Target, a DUF3137 domain-containing protein: MSFLRSLFGPSKQEIWQQLAHELNARYTDGGLWHKSFVDASVGEWTVRLDTYTVSTGKSSITYTRMRAPYINKDGFQFKIYRKGLFSDMGKFVGMQDIEIGHPQFDEDFILQGNNETKVRQLLTNSTIRQLFDVQPTISLEVKDDDGWLKPRFPEGVDQLYFQVTGIIKDVDRLKALYDLFAEVLHELTRIGSAYESDPQAELR

Starting minibinder: ETVPEVKARILRYLARGIRKYSRMFDKVARRAEAGEDPEAVEKALEKTAEGFHRFLEQFEEEAAQELEEAEEAQ

This is the structural model for those sequences.
Amino acid sequence: MSFLRSLFGPSKQEIWQQLAHELNARYTDGGLWHKSFVDASVGEWTVRLDTYTVSTGKSSITYTRMRAPYINKDGFQFKIYRKGLFSDMGKFVGMQDIEIGHPQFDEDFILQGNNETKVRQLLTNSTIRQLFDVQPTISLEVKDDDGWLKPRFPEGVDQLYFQVTGIIKDVDRLKALYDLFAEVLHELTRIGSAYESDPQAELR
Amino acid sequence: ETVPEVKARILRYLARGIRKYSRMFDKVARRAEAGEDPEAVEKALEKTAEGFHRFLEQFEEEAAQELEEAEEAQ
Repeated sequence: MSFLRSLFGPSKQEIWQQLAHELNARYTDGGLWHKSFVDASVGEWTVRLDTYTVSTGKSSITYTRMRAPYINKDGFQFKIYRKGLFSDMGKFVGMQDIEIGHPQFDEDFILQGNNETKVRQLLTNSTIRQLFDVQPTISLEVKDDDGWLKPRFPEGVDQLYFQVTGIIKDVDRLKALYDLFAEVLHELTRIGSAYESDPQAELR
Repeated sequence: ETVPEVKARILRYLARGIRKYSRMFDKVARRAEAGEDPEAVEKALEKTAEGFHRFLEQFEEEAAQELEEAEEAQ
């Protein structure tokens, strides 16, 4: 038994259950017919870790996804991603690149948003910059709901959205990503872009 | 396609994968019976088990995603 177990390493389920335990979060087992996910609370916000699979008919790509709905107070939207990640894809159409005055961060990341001052304010927080730096691949953005999904988000609710190819099976990396979401949500509140109240949104 | 039809298609896909790997394990068994080098037989077993494990992982992700999409289309 130990021989065969050593070939596989820990499963997604084992790692994500460990993550949920360490975060005092909820692991939901979807069984065969539904997705499994981890929900962690940050005050009144819920941060959900799950997977998303896109099928091409002959193959498929599974992504690790993290989402946190929040009430967007002023319509501030941004996208921050590591250079080289989806270099021909993933750029916001119609938004200008922003530089924030931290040379190493400006060199490593592409920063886009509809309010340059707010992007700079957000990234003045050095903890946020450090939490971006520890992720080998990362794209974090503000998105509305997917308009075709049911239920839809209430009016004024957007989500922080992270997605990378593959299934992350590194507990420390996932904890750092969770910390990033928490810190960004709190900073958005501090700069006047988010309310702390429960967005009353359902994730699917 | 109805939800029951999607489930049936997913289960047939699983059945086909199980049959494929059953045959691959059978081949490893025949190599052992033929007296091949034990270390080579063990490596073949490892590769086959790893492939089956990855098939099952991918199957779980695809099944959950496909059923979720089918339920939304209803």

All structures and binding effects described here are computed predictions, not measurements.

## Trial 1: positions 50, 61 and 71

The mutations are E50→D, E61→L and E71→D. In the binder's second helix, E61 forms a salt bridge with target K12, hydrogen-bonds to T51 and rests against T51, T62 and I167. Binder E50 and E71 only graze target F8 and H34, respectively. Is binding diminished in this variant?

Prediction: Yes, it is diminished relative to the starting design.

No reliable bound pose emerges. Leucine cannot make the polar contacts of E61, a plausible cause, though the other mutations may contribute.

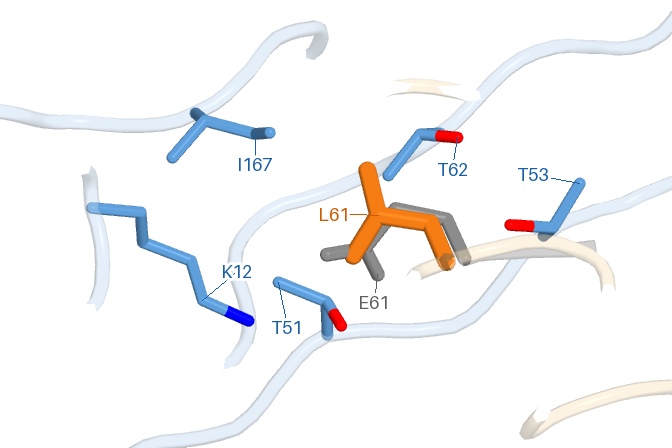
E61→L beside target K12, T51, T62 and I167, with the old side chain gray, the new one orange and target residues blue. In every panel, a dashed line is a polar contact in that particular model; the description keeps to bonds found in a majority of the models.

## Trial 2: position 62

Binder E62 lies against target S60 and hydrogen-bonds to it. Does E62→I reduce how well the starting design holds on?

Prediction: No, the hold becomes firmer, making this the best design so far.

Isoleucine still meets S60, without the hydrogen bond. Binder A63 and Q65 gain packing against target W33 and K35, respectively, while binder E68 loses its salt bridge to K35. Uncharged packing seems to suit position 62 better than a carboxylate, which is costly to shield from water.

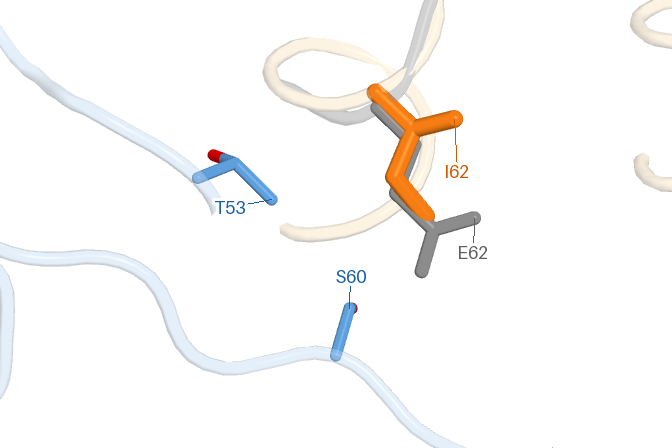
E62→I beside target T53 and S60.

## Trial 3: positions 10, 71 and 72

Binder I10, in the first helix, touches target W33. At the end of the second helix, E71 hydrogen-bonds to target H34 and E72 forms a salt bridge with target R204. Before you order I10→Q, E71→F and E72→W together, would you expect them to hurt binding?

Prediction: Yes, binding suffers, so the E62→I variant stays ahead.

Binder Q10 only brushes W33, F71 finds no steady partner, and W72 lies against target K150, P151 and R204. That new packing probably fails to repay the lost polar bonds and the thinner cover on W33.

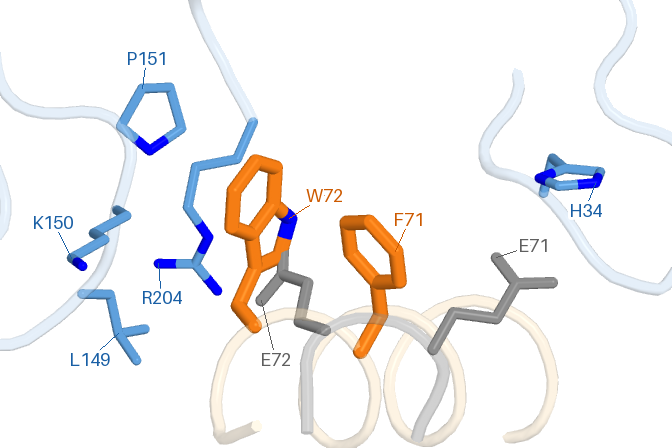
E71→F and E72→W near target H34, K150, P151 and R204.

## Trial 4: positions 52, 57 and 61

Binder F52 has no steady target contact, whereas E57 and E61 form salt bridges with target K169 and K12, respectively. What is the binding outcome of F52→Y, E57→D and E61→Y?

Prediction: A large reduction, and the mutations are dropped.

The variant cannot be placed confidently on the target. Aspartate shortens the reach toward K169, and tyrosine puts a bulky, neutral ring where a charge meets K12. Together with trial 1, this suggests that E61 matters, although neither trial isolates it.

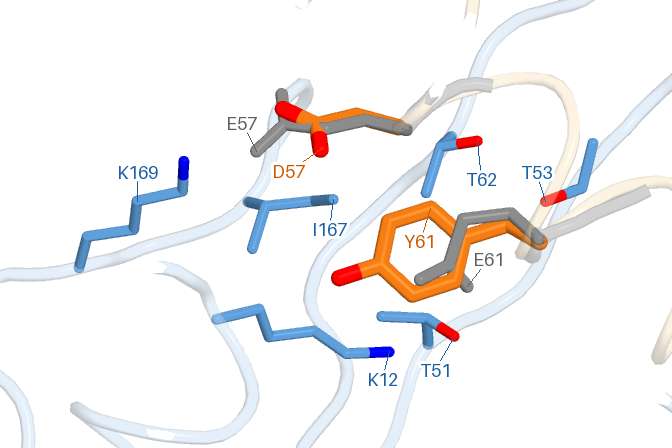
E61→Y and E57→D laid onto the earlier design's pose, near target K12, T51, I167 and K169.

## Trial 5: position 49

Binder A49 rests against F8, on a helix near the target's N-terminus. After A49→T, does the binder attach better than before?

Prediction: No, it attaches less well, so alanine stays for this comparison.

Threonine still touches F8, and binder Q65 loses its packing against target K35. The contacts explain little, but a hydroxyl may be unwelcome on this hydrophobic patch, and threonine favors helices less than alanine does.

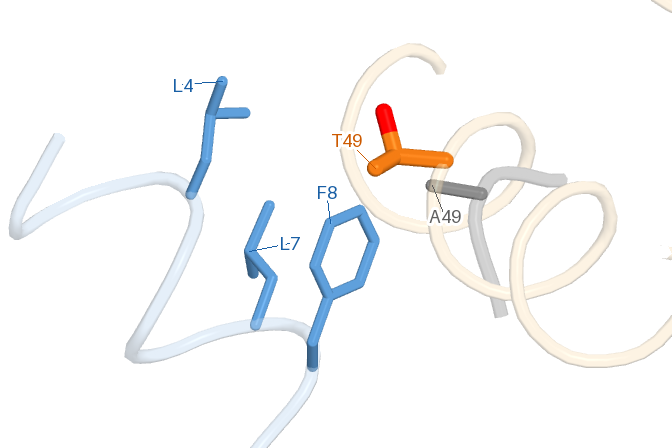
A49→T beside target L4, L7 and F8.

## Trial 6: positions 65 and 67

Binder Q65 sits against target K35, Y52 and T53, hydrogen-bonding to K35 and the T53 backbone. Binder L67 leans on target W33. Does combining Q65→D with L67→W improve binding, or is it a liability?

Prediction: It is a liability, and neither mutation is kept.

Binder D65 makes a salt bridge with K35 and retains the backbone bond, while W67 still meets W33. Binder Q58 loses its hydrogen bond to target S60. Tryptophan may be too bulky here, or aspartate may unsettle the helix; the trial cannot separate these possibilities.

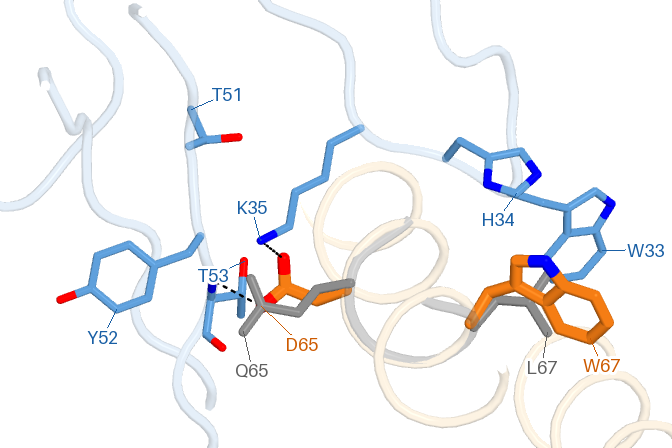
Q65→D and L67→W beside target W33, K35, Y52 and T53.

## Trial 7: position 65

Q65→S shortens the binder side chain that reaches target K35, Y52 and T53. Is binding diminished?

Prediction: No, it is essentially undiminished, and the best design so far keeps Q65.

Serine only skims K35 and T53, and the bond from binder Q58 to target S60 disappears again. These hydrogen bonds apparently add little net benefit, perhaps because water satisfies the same groups in the unbound proteins.

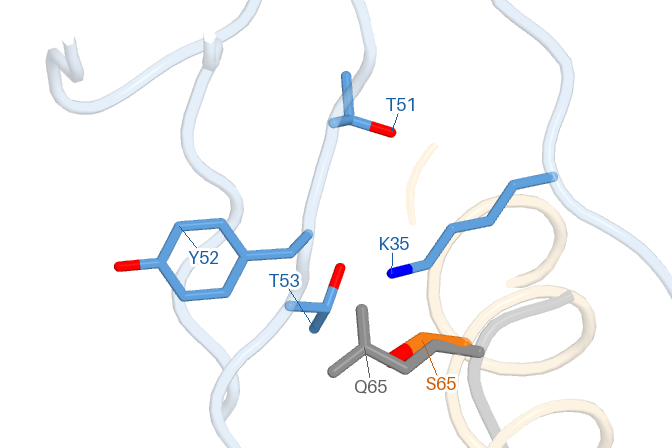
Q65→S beside target K35, Y52 and T53.

## Trial 8: positions 63 and 72

Binder A63 nestles against target loop residues L32 and W33, and binder E72 pairs with target R204. Do A63→I and E72→H loosen the binder's hold?

Prediction: Yes, the hold is reduced, and both are set aside.

There is no dependable pose to inspect. Isoleucine might crowd the loop where alanine fits, and a mostly neutral histidine would give up the salt bridge. Either could be responsible.

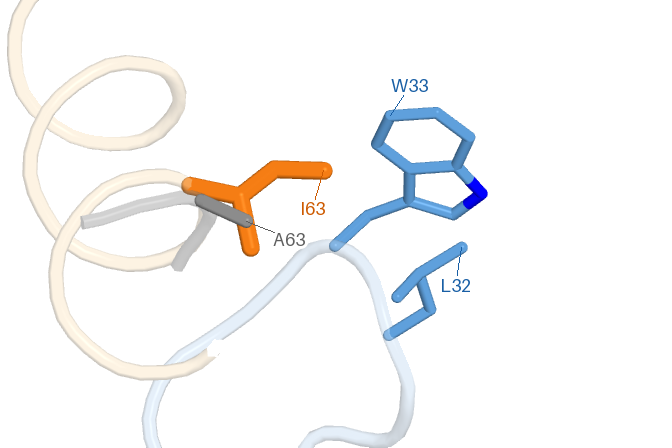
A63→I beside target L32 and W33.

## Trial 9: positions 30 and 65

Binder R30 makes no lasting target contact, while Q65 hydrogen-bonds to target K35 and the T53 backbone. If R30→E and Q65→E go on the order sheet, does binding suffer?

Prediction: No, the pair is essentially neutral and is not carried forward.

Binder E30 remains out of steady contact. E65 forms a salt bridge with target K35 and preserves the contacts with Y52 and T53. As with serine, position 65 appears tolerant, and a new charge pair need not pay off.

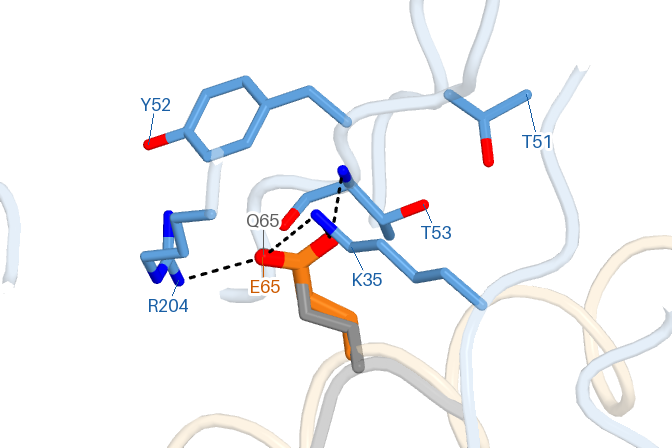
Q65→E near target K35, Y52, T53 and R204.

## Trial 10: positions 52, 64 and 66

Binder A64 tucks against target H34 and K35, binder E66 grazes target S55, and binder F52 has no steady partner on the target. What do F52→R, A64→Q and E66→L do to binding?

Prediction: They reduce it greatly, leaving the best design so far unchanged.

No convincing complex forms in the model. Glutamine may be too large for the space beside the target loop, or replacing F52 with a charged residue may disturb the binder's own fold.

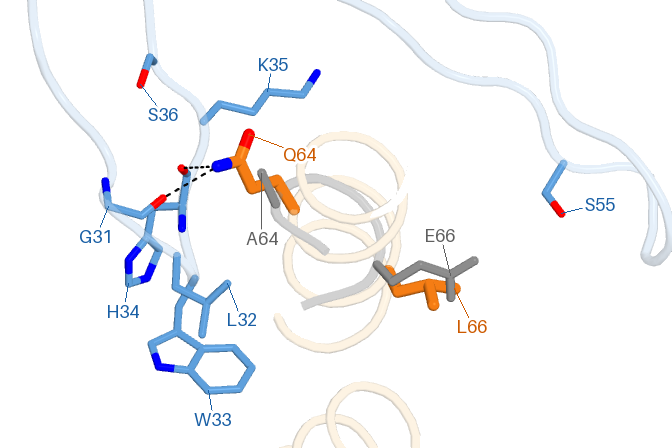
A64→Q and E66→L near target H34, K35 and S55.

## Trial 11: position 62

Binder I62 presses against target S60, on a strand. Does the binder attach better after I62→K?

Prediction: No, it attaches far less well, and isoleucine stays.

The pose becomes uncertain, so the new contacts are unknown. Both glutamate and lysine trail isoleucine, which suggests that this site disfavors charge of either sign.

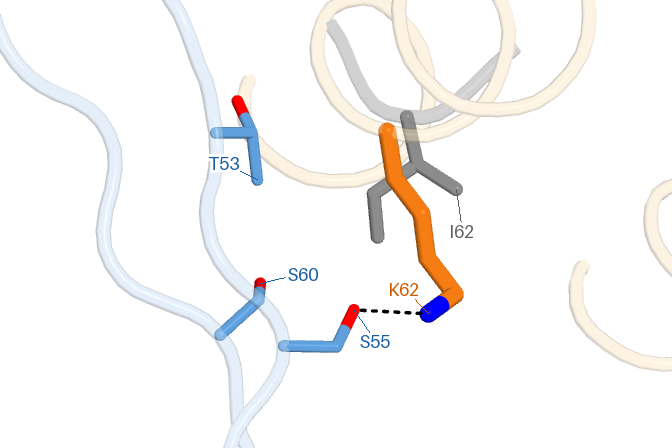
I62→K beside target T53, S55 and S60.

## Trial 12: positions 10 and 53

Binder I10 touches target W33, and binder H53 touches target F8. Are I10→L and H53→Y together an improvement or a liability?

Prediction: They improve binding and join I62 in the best design so far.

Both residues keep their partners. Binder E57 adds packing against target I167, binder E68 regains its salt bridge with target K35, and binder A63 loses contact with target L32. Leucine may fit W33 more comfortably, or tyrosine may offer F8 a broader aromatic surface, but neither earns sole credit.

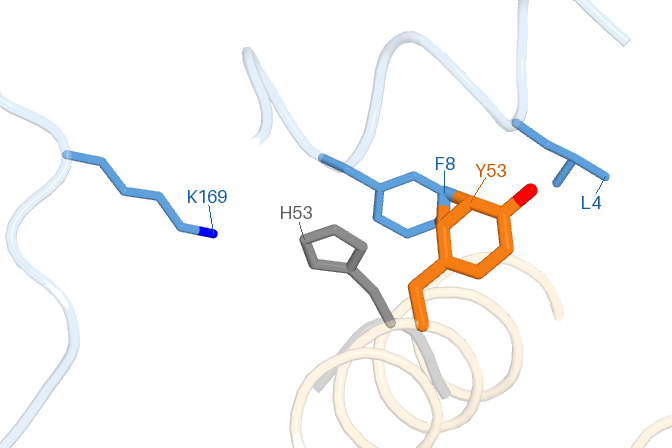
H53→Y near target L4, F8 and K169.

## Trial 13: position 67

Binder L67 rests on target W33. Is binding diminished in the L67→V variant?

Prediction: No, it is enhanced, and valine is carried forward.

Valine still touches W33. Neighboring binder E68 trades its salt bridge with target K35 for a hydrogen bond to that residue's backbone and packing against target H34. A smaller side chain may let the loop settle more snugly, consistent with the poorer showing of the variant containing W67.

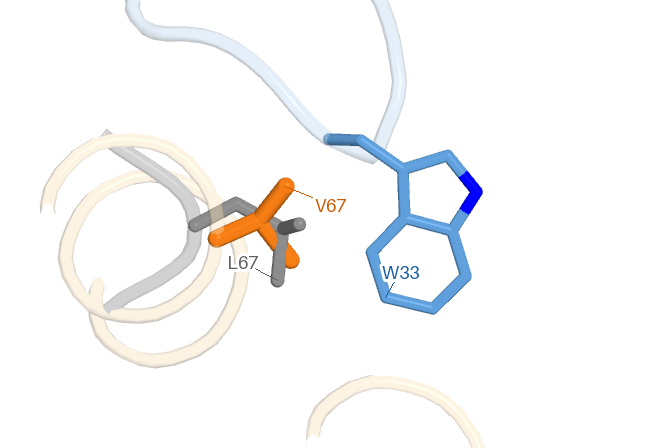
L67→V beside target W33.

## Trial 14: positions 46, 49 and 50

Binder E46 touches target L7, binder A49 now only brushes target L4 and F8, and binder E50 lies against F8. Do E46→K, A49→L and E50→I weaken the hold?

Prediction: No, the hold becomes firmer, and all three enter the best design so far.

K46 spans target F3 and L7, L49 covers target L7 and F8, and I50 meets L7. Binder E57 loses its contact with target I167. The likely benefit is fuller coverage of the hydrophobic helix, with lysine contributing its long carbon chain, though the individual effects are unresolved.

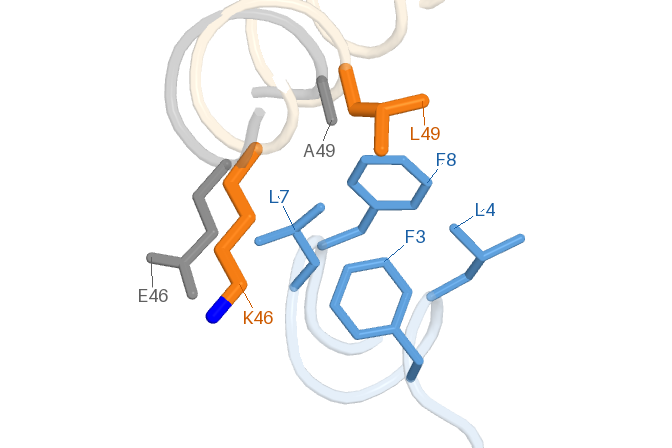
A49→L and E46→K beside target F3, L4, L7 and F8.

## Trial 15: positions 11, 62 and 68

Binder L11 touches target W33, binder I62 meets target S60, and binder E68 lies along target H34 and K35, bonding to the K35 backbone. Before ordering L11→F, I62→R and E68→R, should you expect them to hurt binding?

Prediction: Yes, binding suffers, and none is kept.

F11 still touches W33, but binder L10 no longer does. R62 hydrogen-bonds to the backbone of target G57, and R68 brings its positive charge close to target K35 and R204. Repulsion there, charge at position 62 and altered packing around W33 could all contribute.

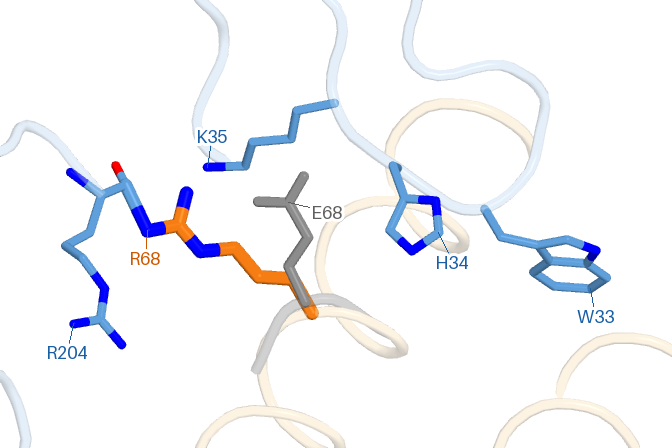
E68→R near target W33, H34, K35 and R204.

## What this target wants

The best design overall comes from trial 14. It carries I10→L, E46→K, A49→L, E50→I, H53→Y, E62→I and L67→V, and is predicted to bind far better than the start, with a confidently modelled interface.

Final sequence: ETVPEVKARLLRYLARGIRKYSRMFDKVARRAEAGEDPEAVEKALKKTLIGFYRFLEQFEEIAAQEVEEAEEAQ

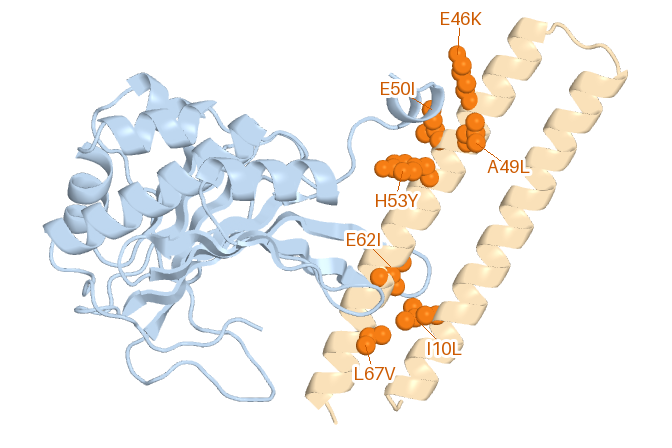
The final complex, with the target pale blue, the binder pale orange and side chains that differ from the start as orange spheres.

The predictions favor covering two hydrophobic patches. Target F3, L7 and F8 suit a mix of aliphatic and aromatic surface, supplied by binder K46, L49, I50 and Y53. Target W33 suits the carbon chains of binder K7, L10 and L11, with a compact valine at 67. Small alanines at binder positions 63 and 64 appear to suit the surrounding loop.

Between these patches, the predictions favor uncharged isoleucine at binder position 62 and glutamates at 57 and 61 facing target K169 and K12, although the evidence for the glutamates comes from combined mutations. Binder position 65 accepts glutamine, serine or glutamate.

The predictions argue against threonine at binder position 49 and charge at 62. More tentatively, they disfavor a polar residue at 10, extra bulk at 63, 64 or 67, and a positive charge at 68 beside target K35 and R204.